A small helical binder for SixA, a putative bacterial phosphohistidine phosphatase, faced a chemically mixed site. Aromatic and aliphatic side chains lay among acids, bases and amides, so covering the nonpolar surface also meant accommodating polar groups that would otherwise face water.

Target sequence: MIVRHAKSDWDNAGISDFDRPLNHRGFKSASEMAQRLHKKGIVPQYLLSSPALRARTTASIFAETLNLAGPSYNQSIYEANYPALLHIINNLPDAYQFVALFGHNPGLSDLLYNLTGQIYDMPTCAIAVVDFDIDSWKEVSGGTGNISYYDYPKNGD

Starting 65-residue binder: MLSDEEYDKLFARFFKALFIVEMGYPPEEAKRRAETIRNVFSAKQRRYYVEKYGEDFLKFLEALQ

All structures and binding outcomes here came from computational prediction, not measurement. Each candidate was built from, and compared with, the best design so far, called the incumbent.

## Candidate 1

The first candidate carried Lys31→Glu/Gln45→Glu/Phe60→Leu. Binder Lys31 had no steady contact, Gln45 hydrogen-bonded to target Asp19 and Arg56 and touched Leu53, and Phe60 rested on target His24. The variant was predicted to bind far more weakly than the incumbent. Glu45 formed a salt bridge with target Arg56 but approached the like-charged Asp19, while Leu60 lost His24. Repulsion and lost packing may both have contributed.

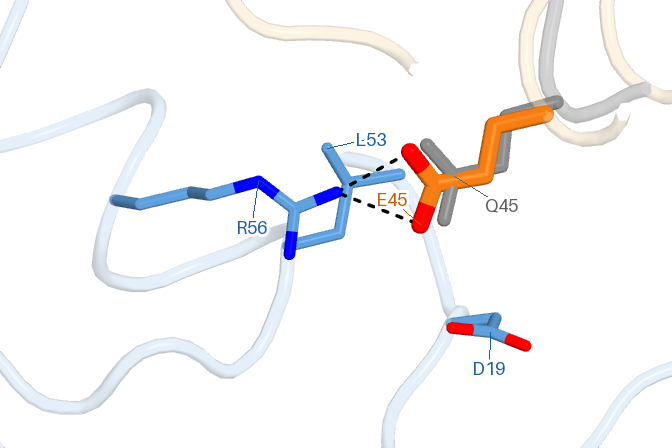
Gln45→Glu beside target Asp19, Leu53 and Arg56, with the old side chain gray, the new one orange and target residues blue. Only one of the repeated predictions is pictured each time, with dashes for its possible hydrogen bonds; the text follows the consensus of the predictions, so the two can differ.

## Candidate 2

Val40→Ala shortened a side chain that packed against target Arg56 and Thr57, while its backbone hydrogen-bonded to Arg56. Modelled in complex, the variant seemed a much weaker binder. No reliable pose emerged. Alanine keeps the same backbone groups, so the missing methyl groups probably mattered.

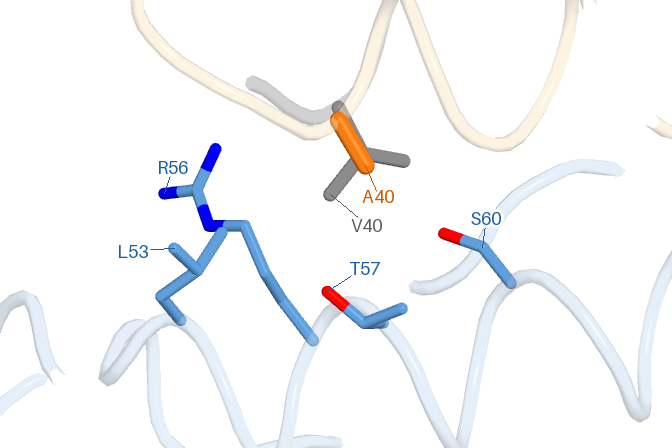
Val40→Ala near target Leu53, Arg56, Thr57 and Ser60.

## Candidate 3

Gln45→Val replaced the amide linking target Asp19 and Arg56. For predicted binding, this made the design far inferior to the incumbent. Its placement became uncertain, perhaps because valine cannot hydrogen-bond through its side chain. Glutamine can both donate and accept, which suits an acid beside a base.

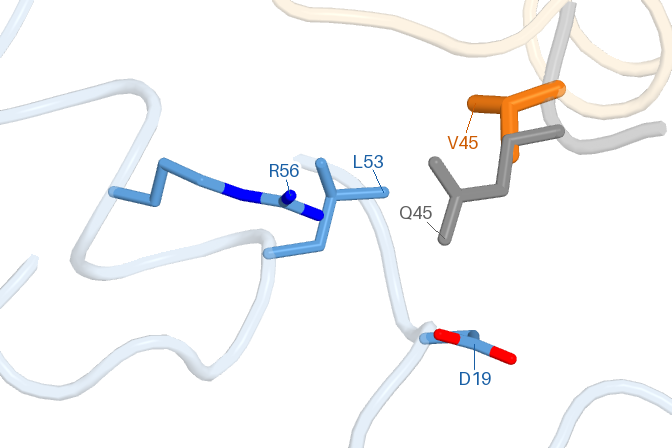
Gln45→Val near target Asp19, Leu53 and Arg56.

## Candidate 4

Arg32→Leu/Lys52→Leu/Tyr53→Leu altered three binder residues. Arg32 grazed target Glu64, Lys52 hydrogen-bonded to the backbone of target Asp11, and Tyr53 to target Asp9. The changes seemed to hurt badly in the prediction. The binder had no dependable pose. Leucines plausibly suited these acidic surroundings poorly, though no single change could be blamed.

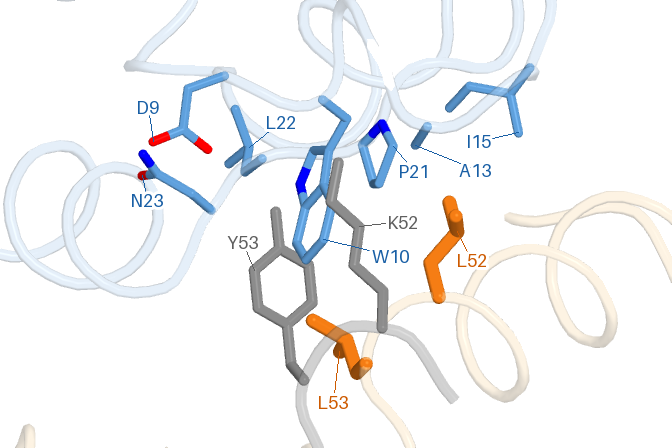
Lys52→Leu/Tyr53→Leu near target Asp9, Trp10 and Asn23.

## Candidate 5

Tyr25→Phe removed the hydroxyl from a binder loop residue that hydrogen-bonded to target Gln35. The predicted strength of binding shrank. The ring packed against Gln35, which apparently did not compensate for the lost hydrogen bond.

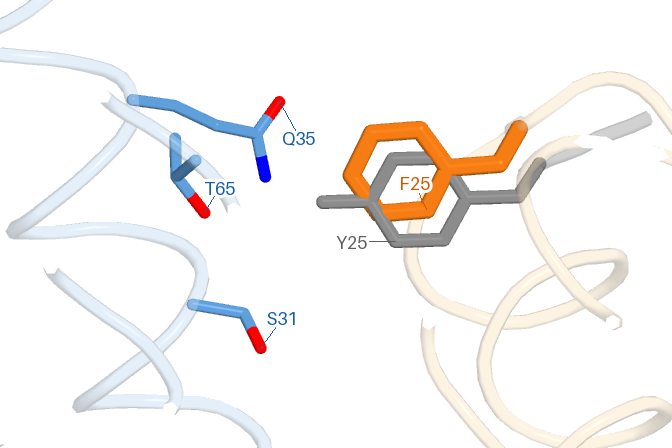
Tyr25→Phe near target Ser31, Gln35 and Thr65.

## Candidate 6

Phe15→His/Arg32→Lys/Phe41→Lys came next. Both binder phenylalanines touched target Phe27, Phe41 also reached Pro21 and Leu53, and Arg32 brushed target Glu64. On evaluation, this binder was expected to bind much more weakly than the incumbent. It could not be placed with confidence. Polar groups against a nonpolar patch were a likely cause, although the changes were not separated.

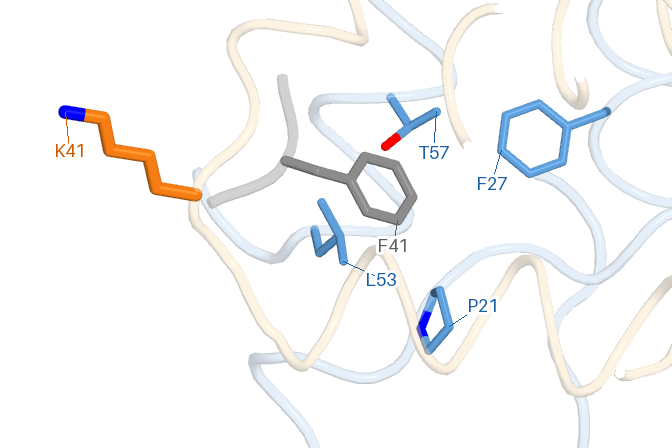
Phe41→Lys, overlaid on the incumbent's pose, with target Pro21, Phe27, Leu53 and Thr57.

## Candidate 7

In Phe14→Met/Arg33→Leu/Tyr48→Gln, binder Phe14 had no steady contact, Arg33 lay against target Glu64 and hydrogen-bonded to Thr65, and Tyr48 covered target Ile15 and Pro21. The variant was predicted to show stronger binding and became the incumbent. Leu33 packed on target Ile61 and Glu64, Gln48 kept only Ile15, and Met14 made no lasting contact. Elsewhere, binder Glu22 hydrogen-bonded to target His24, the Met23 backbone bonded to target Gln35, and Tyr25 met target Ser31. Extra nonpolar packing may have helped, but the credit belonged to the set.

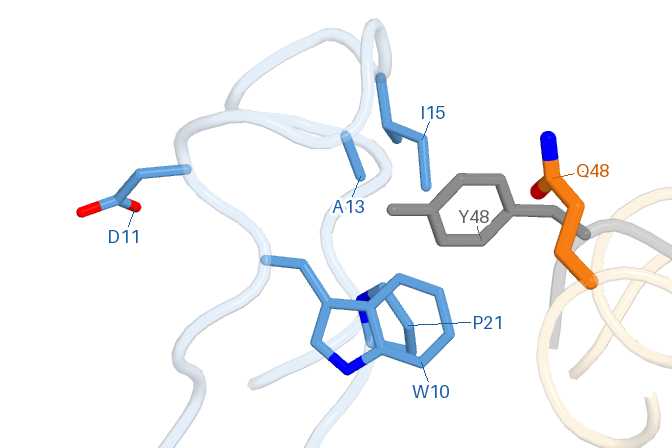
Tyr48→Gln near target Trp10, Ile15 and Pro21.

## Candidate 8

Met23→Arg changed a binder residue lying across target Lys28, Ser31 and Glu32, with its backbone bonded to Gln35. The modelled complex suggested a far weaker binder. Arg23 added a hydrogen bond to target Gln35 but lost the packing on Lys28. A positive charge beside that lysine was perhaps unfavorable.

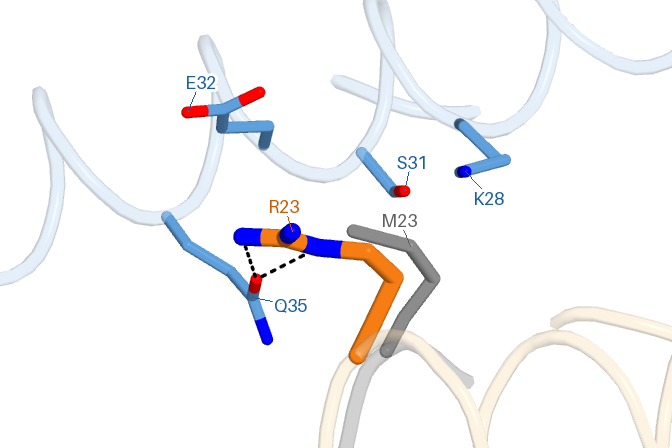
Met23→Arg among target Lys28, Ser31, Glu32 and Gln35.

## Candidate 9

Lys31→Gln neutralized a position in the binder's second helix with no steady target contact. In terms of predicted binding, it made the design inferior to the incumbent. Gln31 likewise touched nothing consistently, although binder Met23 lost its packing on target Glu32. The contacts offered no direct explanation.

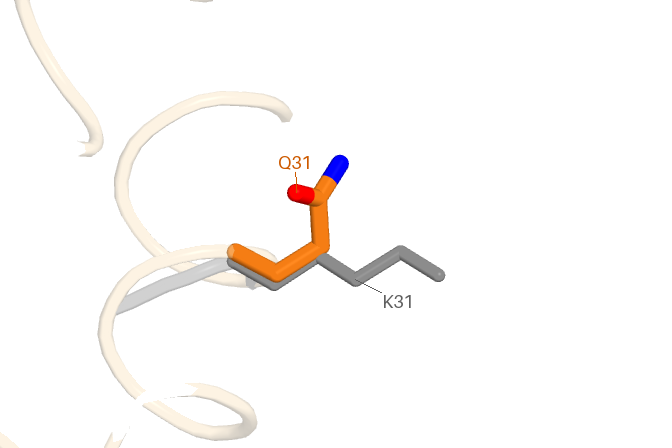
Lys31→Gln, with no target residue close enough to be drawn.

## Candidate 10

Phe60→Tyr added a hydroxyl to a binder ring that, in this incumbent, had no steady contact. The change seemed to do little to predicted binding and was not kept. Tyr60 packed on and hydrogen-bonded to target His24, but binder Glu22 lost its own bond to His24, and Gln48 left target Ile15. Gains and losses may have cancelled.

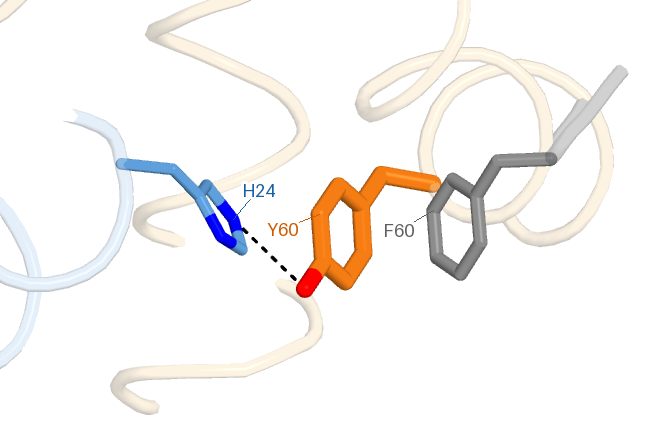
Phe60→Tyr beside target His24, with the old binder overlaid on the new pose.

## Candidate 11

Arg32→Gln removed a binder charge that by now formed a salt bridge with target Glu64. The computed strength of binding fell. Gln32 only skimmed Glu64, suggesting that arginine's charge and reach were useful there.

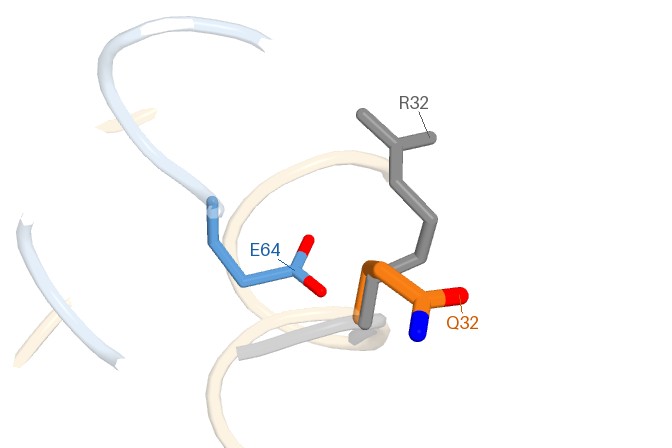
Arg32→Gln beside target Glu64.

## Candidate 12

Met23→Lys again replaced the methionine spanning target Lys28, Ser31 and Glu32. This binder was predicted to bind far more weakly than the incumbent. Lys23 kept target Lys28 and formed a salt bridge with Glu32, but lost Ser31 and the backbone bond to Gln35. Binder Tyr25 also lost its hold on target Thr65. Together with the arginine result, this implied that neutral packing suited the position better than positive charge.

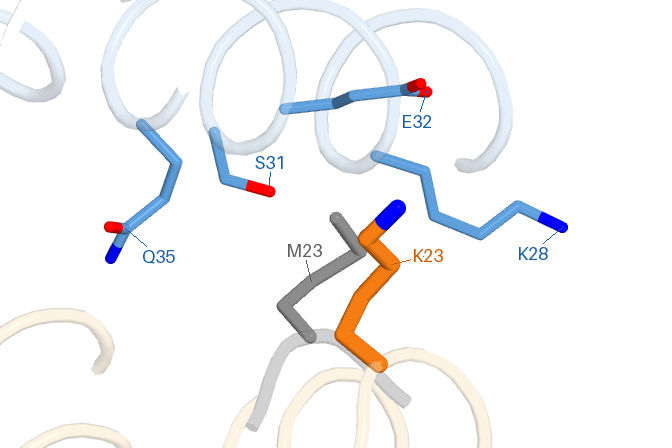
Met23→Lys among target Lys28, Ser31, Glu32 and Gln35.

## Candidate 13

Tyr53→His shrank a binder ring then resting on target Trp10 and Asn23. The variant was expected to show binding on par with the incumbent, which stayed. His53 traded that packing for a hydrogen bond to target Asp9, so either polar aromatic residue apparently served.

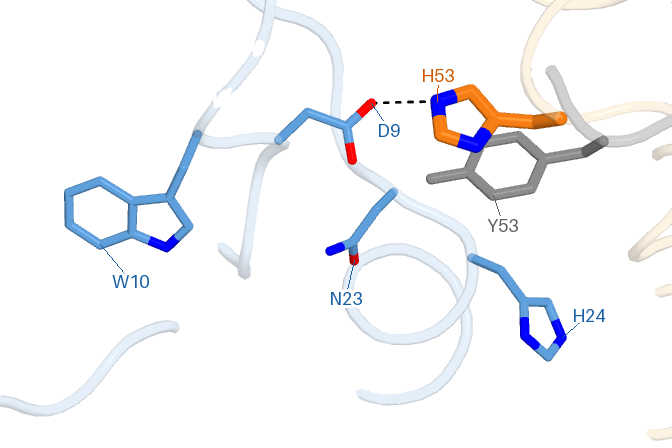
Tyr53→His near target Asp9, Trp10, Asn23 and His24.

## Candidate 14

Leu18→Phe enlarged a side chain in the binder's first helix that touched target Phe27. Modelled in complex, the variant seemed a stronger binder and became the incumbent. Phe18 reached target His24, Phe27 and Lys28, its broad ring probably covering this helical face more fully. Binder Phe60 regained target His24 and Tyr49 bonded to the backbone of target Leu22, although Glu22 lost its bond to His24.

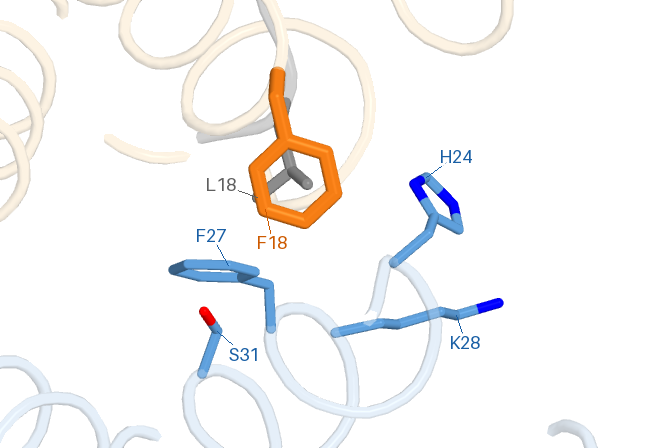
Leu18→Phe near target His24, Phe27, Lys28 and Ser31.

## Candidate 15

Ile37→Asn put an amide where the binder packed against target Phe27 and Ile61. For predicted binding, it made the design far inferior to the incumbent. No trustworthy pose remained, probably because the amide had to shed water without finding polar partners.

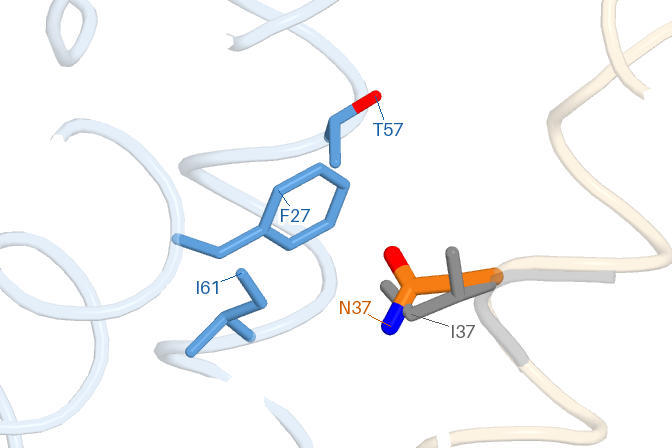
Ile37→Asn near target Phe27, Thr57 and Ile61.

## Candidate 16

Phe60→Tyr was tried again, now with Phe18 present and binder Phe60 resting on target His24. The change seemed to help predicted binding and was kept. Tyr60 hydrogen-bonded to His24, while binder Asp56 and Phe57 closed against the same histidine. Glu22 no longer had a bond there to lose, which may explain why the outcome differed from candidate 10.

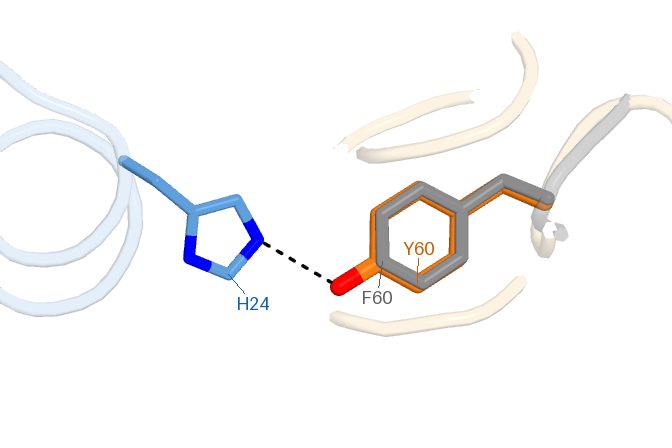
Phe60→Tyr beside target His24.

## What the site asked of a binder

Candidate 16 was the best design overall, carrying Phe14→Met/Leu18→Phe/Arg33→Leu/Tyr48→Gln/Phe60→Tyr. Its interface was modelled with confidence, and it was predicted to bind far better than the starting design.

Final sequence: MLSDEEYDKLFARMFKAFFIVEMGYPPEEAKRLAETIRNVFSAKQRRQYVEKYGEDFLKYLEALQ

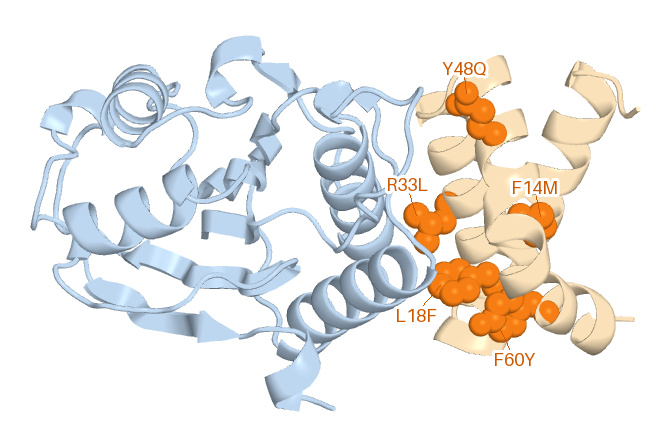
The final complex, with the target pale blue, the binder pale orange and side chains differing from the start as orange spheres.

The predictions favored a hydrophobic center, with binder Phe15, Phe18, Ile37, Phe41 and Tyr49 gathered around target Phe27. Beside them, binder Val40 packed on target Arg56 and Thr57, Leu33 on Ile61, and the uncharged Met23 across Lys28, Ser31 and Glu32.

Around this center, they favored matched polar groups: binder Tyr25 near target Gln35 and Thr65, Arg32 opposite Glu64, tyrosine or histidine at binder position 53 near Asp9, and, with Phe18 present, Tyr60 at His24. Gln45 and Lys31 appeared worth keeping, although neither made a steady contact in the final model.

The changes to avoid, on these predictions, were shrinking Val40, placing polar groups in the hydrophobic center, removing the hydroxyl of Tyr25 or the charge of Arg32, and putting a positive charge at binder position 23, even when it gained a salt bridge.